Designing a minibinder against a TusA family protein

The target is a sulfurtransferase of the TusA family from Chromatiales, and the sequence used may cover just one domain. Its binding site is mostly helical, with some loop and strand at the edges.

Target sequence: MIKANKHISTVGTCCPVPPVIMAEAIAEMKPGPILSVTGDDPIFESRMRDYCSVKGFELLDVISVPDATTLFVRIS

The starting binder has 71 residues and meets the site with its first and third helices.

Starting sequence: SNKSKTAKKYIELWKEMLKIMEKFRRKGIKKISEDDMKKIVKEHLKKLGLKDSDEVVDALVLEAIDMFNKQ

Co-folded model of the target and the binder:
């Protein structure tokens, strides 16, 4: 079971807000921890995967429920 | 409420970015480099009094390039 060090939500927001919310949280984090980020934008997962790829963050898990998707990401 | 105010500023920035991208499309520009997009993003973050951390700049540049270059 993956445990996140920090949890944030982008539920109720859409482009460009979800990746910006994630970026703001990451800017205040040291390298190494695991962040979970939840969103319900139809393109949430695809856009967050691209951001993780650009920054080199490892996507550890994706959990989807009918109303939202949560990504578990290792920072740095 | 704090997230709502911040989200409104990013939405305002995004609307400005969309206008710039529409202007470029009308001029026949099909691709914008990452460096050029970064300059535009940083200028508009400053205009709106938003922080321009590398993390935020990179997120906005990625979203803008995705929208403009993947058309």
């Amino acid at each position: 079971m993956i445990k996140a060090n920090k949890h944030i939500s982008t539920v109720g927001t859409c482009c460009p807000v979800p990746p910006v919310i994630m970026a703001e949280a990451i800017a205040e984090m040291k390298p190494g921890p695991i962040l979970s980020v939840t969103g319900d934008d139809p393109i949430f997962e695809s856009r967050m995967r691209d951001y993780c790829s650009v920054k080199g963050f490892e996507l550890l898990d994706v959990i989807s429920v009918p109303d939202a998707t949560t990504l578990f990401v290792r920072i740095s | 409420s704090n997230k709502s105010k911040t989200a409104k500023k990013y939405i305002e920035l995004w609307k400005e970015m969309l206008k710039i991208m529409e202007k470029f499309r009308r001029k026949g520009i099909k691709k914008i480099s990452e460096d050029d997009m970064k300059k535009i993003v940083k200028e508009h973050l400053k205009k709106l009094g938003l922080k321009d951390s590398d993390e935020v700049v990179d997120a906005l540049v990625l979203e803008a390039i995705d929208m403009f270059n993947k058309q």

Every structure and every effect on binding described here comes from a prediction model, and none has been measured. Each variant is built on, and compared with, the best design so far, called the template. All changes are to the binder, and target residues are identified as such.

1. What happens with Tyr10 to His in the first helix and Glu55 to Ile in the third? The variant ranks far lower. His10 still touches target Val20 but loses tyrosine's hydrogen bond to target Glu24. Ile55 keeps its neighbours and adds target Phe57, yet its side chain cannot hydrogen-bond, and the bond to the backbone of target Tyr51 disappears. Either polar loss could matter.

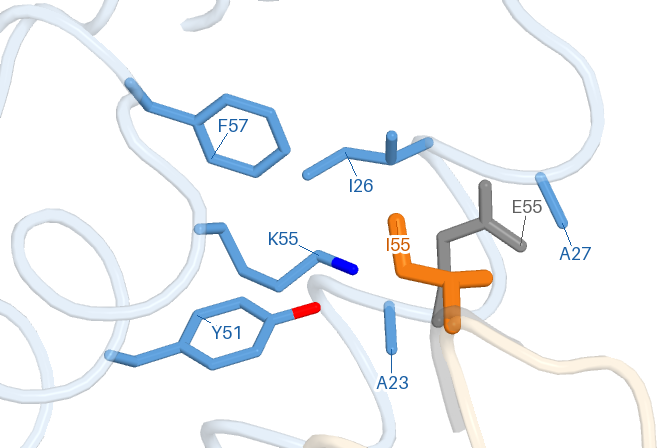
Glu55 to Ile near target Ala23, Ile26, Ala27 and Tyr51, with the old side chain gray, the new one orange and target residues blue. These views use one predicted model apiece and draw its polar contacts as dashes; the text follows the consensus of the predictions, so the two can differ.

2. How does the binder fare with Lys3 to Phe and Asp58 to Asn? It is expected to be a weaker binder. Phe3 finds target Thr13 and Ile21, where lysine had no steady partner. Neutral Asn58, however, gives up the salt bridge to target Lys55, and nearby Glu55 and Val56 lose contacts too. Those losses may outweigh the new hydrophobic contact.

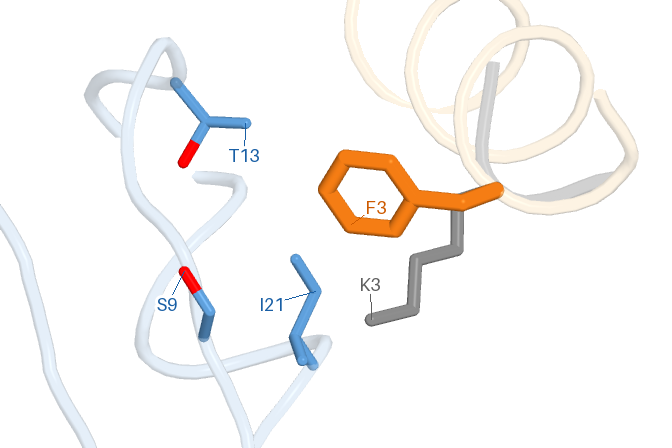
Lys3 to Phe, with target Ser9, Thr13 and Ile21.

3. What comes of Asp58 to Pro, Leu60 to Ala and Glu63 to Ser, all in the third helix? By the model, binding is far less likely, and the binder cannot be placed reliably. The old side chains formed salt bridges to target Lys55 and Arg47 and covered target Pro16 and Val20. Proline also tends to disrupt helices, so several causes are plausible.

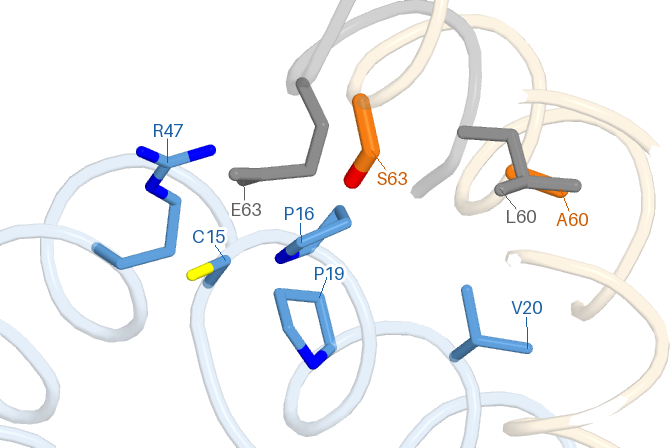
Glu63 to Ser and Leu60 to Ala, with target Pro16, Pro19, Val20 and Arg47.

4. What do Tyr10 to Gln and Ile11 to Asn do to the design? It ranks lower. Gln10 preserves the hydrogen bond to target Glu24 but no longer rests against target Val20, while Asn11 loses a faint touch on target Val17. This greasy stretch probably prefers nonpolar cover, which small amides supply poorly.

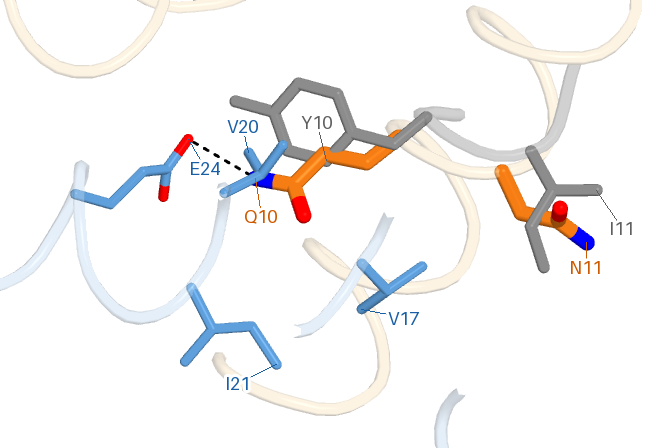
Tyr10 to Gln and Ile11 to Asn, with target Val17, Val20, Ile21 and Glu24.

5. How about Ala7 to Leu, Val56 to Ala and Leu60 to Lys? A far weaker binder is expected, with no dependable bound arrangement. Ala7 only grazed target Val17, Val56 lay against target Ala23 and Glu24, and Leu60 covered target Pro16 and Val20. Putting a charge on that last, nonpolar patch is a likely cost, though the changes cannot be separated.

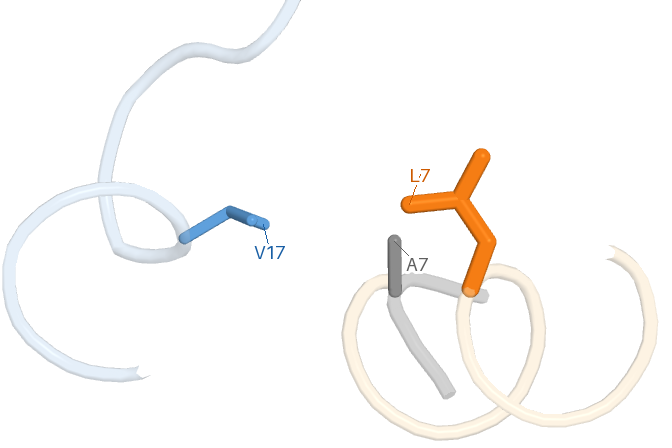
Ala7 to Leu beside target Val17, with the variant laid onto the earlier design's pose.

6. What follows from Leu62 to Ile and Asp66 to Trp? The variant ranks higher and becomes the template. Ile62 stays against target Tyr51 and Val54, trading target Asp50 for Lys55. Asp66 had a salt bridge to target Arg47 but sat near the like charge of target Asp50, whereas Trp66 lies against Arg47 and reaches target Ile43. Replacing repulsion with a broad aromatic surface may help, although Ile62 could share the credit.

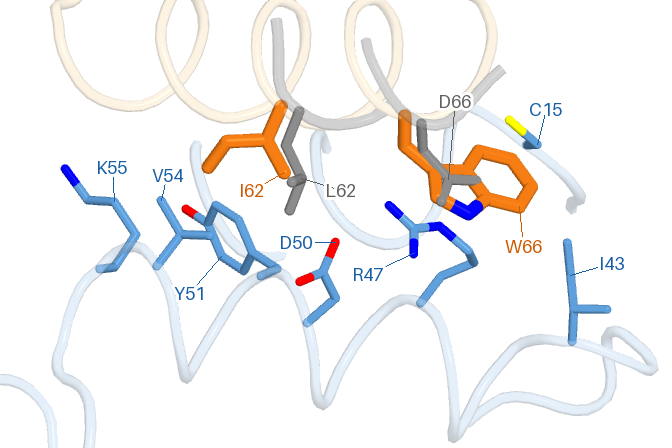
Leu62 to Ile and Asp66 to Trp, with target Ile43, Arg47, Asp50, Tyr51 and Val54.

7. Where do Trp14 to Phe and Lys70 to Asn leave the design? It is less likely to bind, by the model. Phe14 meets target Cys15 and Pro16 just as tryptophan did, and position 70 has no lasting target contact before or after. The contacts leave this decline unexplained.

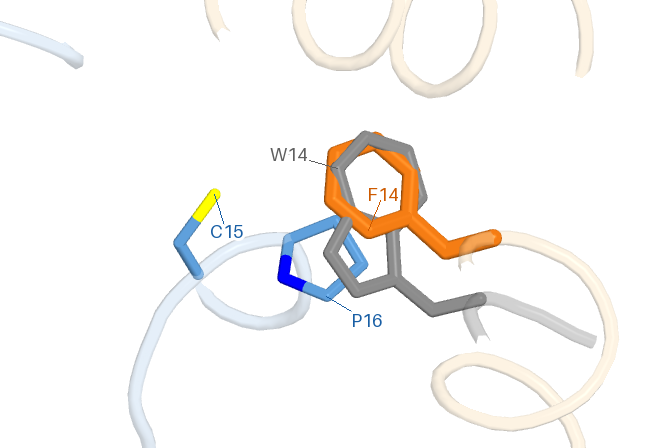
Trp14 to Phe, with target Cys15 and Pro16.

8. What is the effect of Ile62 to Val and Glu63 to Pro? The variant ranks much lower. The smaller Val62 touches target Asp50 and Val54 but leaves target Tyr51 and Lys55. Glu63 lay across target Pro16 and Pro19 and paired with target Arg47, while Pro63 merely brushes target Cys15. Proline may also distort the helix, since Glu55 and Val56 lose contacts further along it.

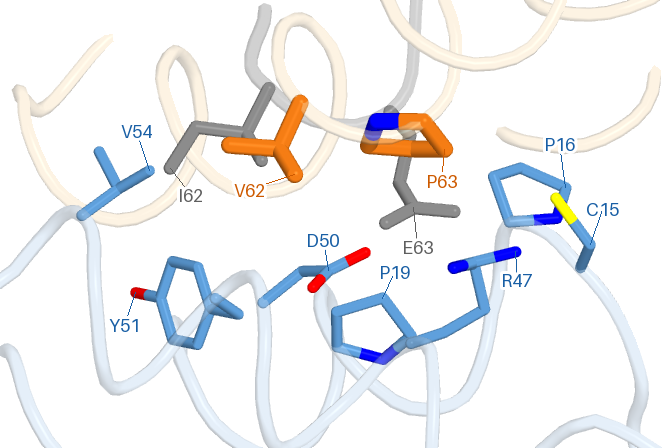
Ile62 to Val and Glu63 to Pro, with target Pro16, Pro19, Arg47, Tyr51 and Val54.

9. What if Thr6 to Arg accompanies Trp14 to Phe and Lys70 to Asn? This variant is expected to be a stronger binder, and all three changes enter the template. Thr6 hardly reached target Glu24, but the long, positive Arg6 forms a salt bridge with it. The first helix also engages more fully: Lys3 hydrogen-bonds to the backbone of target Ser9 and touches target Ile21, and Ala7 settles on target Val17. Phe14 and Asn70 behave as in variant 7, which differs only at position 6, so the gain can be traced to arginine.

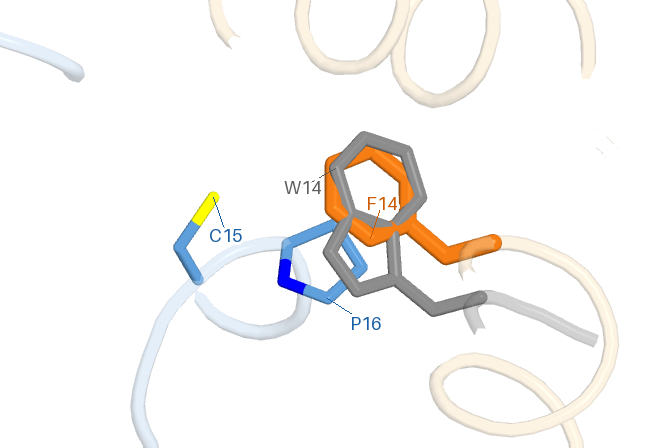
Trp14 to Phe beside target Cys15 and Pro16.

10. How does the new template respond to Asp58 to Ala and Glu63 to Lys? Binding becomes much less likely, by the model, which finds no convincing placement. The acids that paired with target Lys55 and Arg47 are both gone. Lys63 would also bring a positive charge toward that arginine, so poor charge matching is a reasonable explanation.

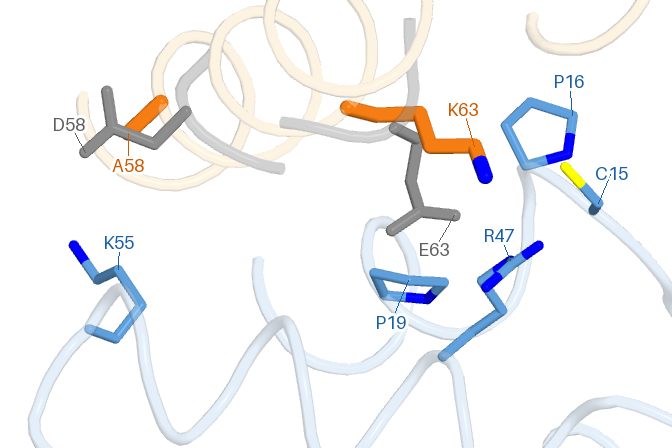
Glu63 to Lys and Asp58 to Ala, with target Pro16, Pro19, Arg47 and Lys55.

11. What results from Ala7 to Leu with Trp66 to Ile? The design ranks far lower. Leu7 still meets target Val17, but Lys3 loses its hold on target Ser9 and Ile21. Ile66 touches target Arg47 without reaching target Ile43. Extra bulk at 7 may shift the first helix, and reduced bulk at 66 may leave nonpolar surface uncovered.

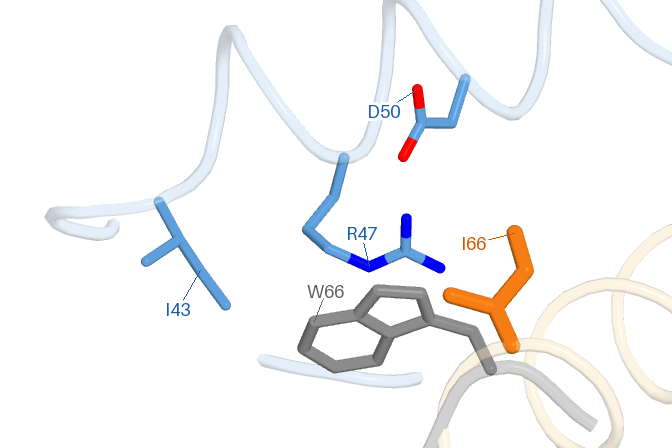
Trp66 to Ile, with target Ile43, Arg47 and Asp50.

12. How do Lys3 to Glu, Ala7 to Ser and Glu55 to Arg turn out? They are expected to make a much weaker binder. Glu3 loses lysine's contacts, while Ser7 stays on target Val17. Arg55 keeps the contacts with target Ala23, Ile26 and Ala27 and adds a hydrogen bond to the backbone of target Ser76, but it sits near the positive target Lys55. Either charge reversal could be costly.

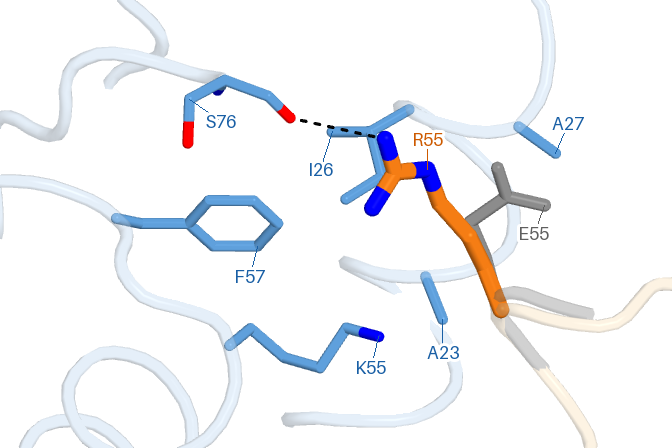
Glu55 to Arg, with target Ala23, Ile26, Ala27, Lys55 and Ser76.

13. What about Lys3 to Leu and Glu63 to Asp? The pair ranks lower. Leu3 keeps target Ile21 but cannot hydrogen-bond to target Ser9. Asp63 retains the salt bridge to target Arg47, though the shorter chain exchanges target Pro19 for Cys15. Length may therefore count alongside charge at 63.

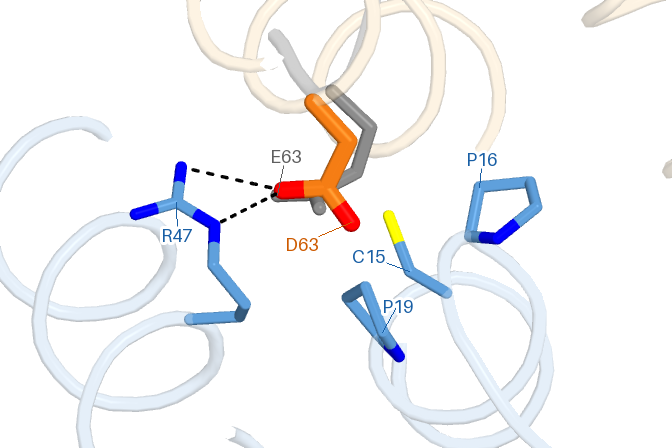
Glu63 to Asp, with target Cys15, Pro16, Pro19 and Arg47.

14. What happens with Lys51 to Tyr, in a loop, and Glu63 to Val? The model makes this variant far less likely to bind. Tyr51 drops the salt bridge that lysine made with target Glu28 and gains no steady partner. Val63 still covers target Pro16 and Pro19 but cannot pair with target Arg47. Nonpolar contact seems a poor substitute for these charges, and Phe14, Ala59 and Trp66 lose contacts as well.

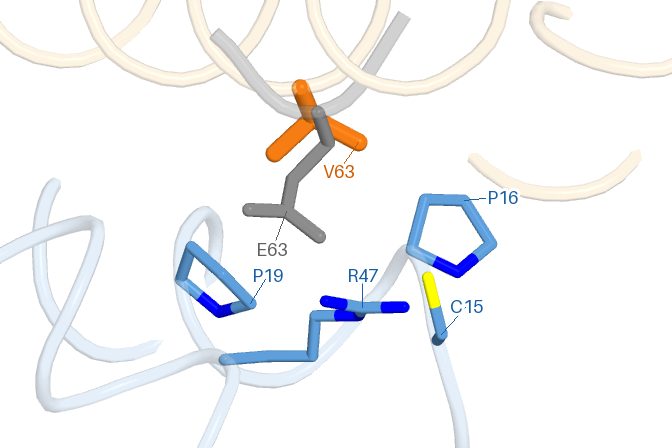
Glu63 to Val beside target Pro16, Pro19 and Arg47.

15. How do Lys3 to Arg, Ala7 to Leu and Glu63 to Met fare together? A weaker binder is expected. Arg3 keeps the bond to target Ser9 but leaves target Ile21, which Leu7 now touches. Met63 spreads over target Cys15, Pro16 and Pro19 without a salt bridge to target Arg47. The added hydrophobic contact apparently does not repay what is lost.

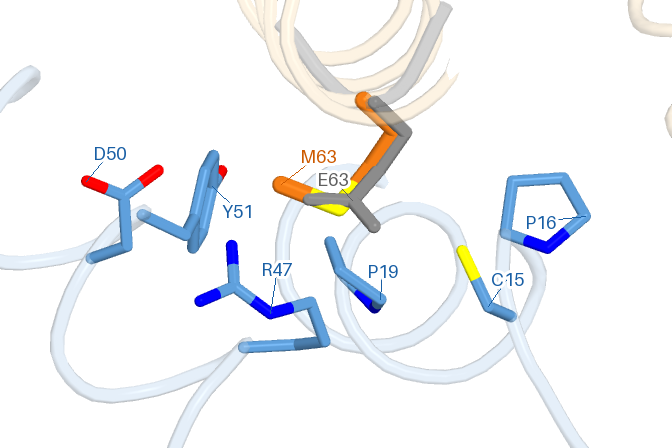
Glu63 to Met, with target Cys15, Pro16, Pro19 and Arg47.

16. What do His44 to Leu, in the second helix, Asp54 to Glu and Glu63 to Met produce? Their variant ranks far lower. Positions 44 and 54 have no stable target contact in either form. Met63 touches target Arg47 but cannot balance its charge, and Phe14, Ala59 and Trp66 each shed a contact. The contacts do not settle why this drop exceeds that of variant 15, though the other two changes might affect the binder's own fold.

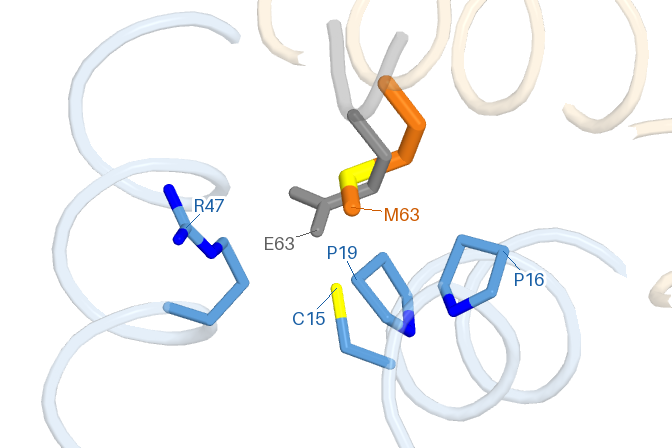
Glu63 to Met beside target Pro16, Pro19 and Arg47.

The best design is variant 9, which carries Thr6 to Arg, Trp14 to Phe, Leu62 to Ile, Asp66 to Trp and Lys70 to Asn. It ranks far higher than the start, and its interface is predicted with confidence.

Final sequence: SNKSKRAKKYIELFKEMLKIMEKFRRKGIKKISEDDMKKIVKEHLKKLGLKDSDEVVDALVIEAIWMFNNQ

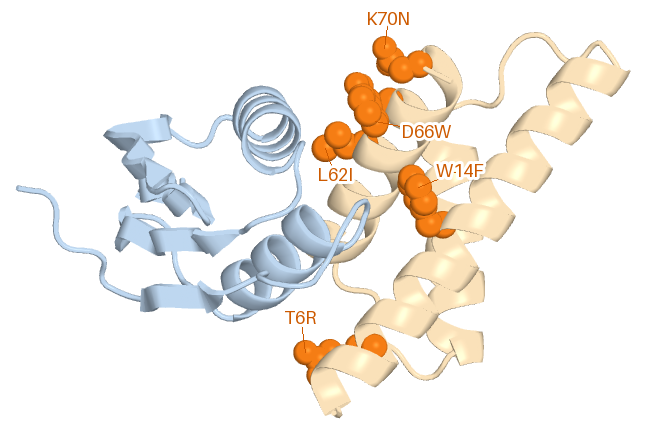
The final complex, with the target pale blue, the binder pale orange and side chains that differ from the start as orange spheres.

For this target, the predictions favor a nonpolar centre bordered by matched charges. In the binder's first helix, that means a small Ala7 and Ile11 against target Val17, Tyr10 spanning target Val20 and Glu24, and an aromatic ring at 14 over target Cys15 and Pro16. In the third, Val56, Ala59, Leu60 and Ile62 cover the site's middle, and the large Trp66 reaches target Ile43 and Arg47.

Around this centre, the predictions favor Arg6 opposite target Glu24, Lys51 opposite target Glu28, Asp58 opposite target Lys55 and Lys3 reaching the backbone of target Ser9. Glu63 appears especially well suited, covering target Pro16 and Pro19 while pairing with target Arg47, and every variant that replaces it ranks lower. The predictions discourage prolines in the third helix, smaller or charged residues in the nonpolar centre, and positive charges facing target Arg47 or Lys55. Only Arg6 is isolated by a direct comparison, so the other preferences are inferred from contacts and combined changes.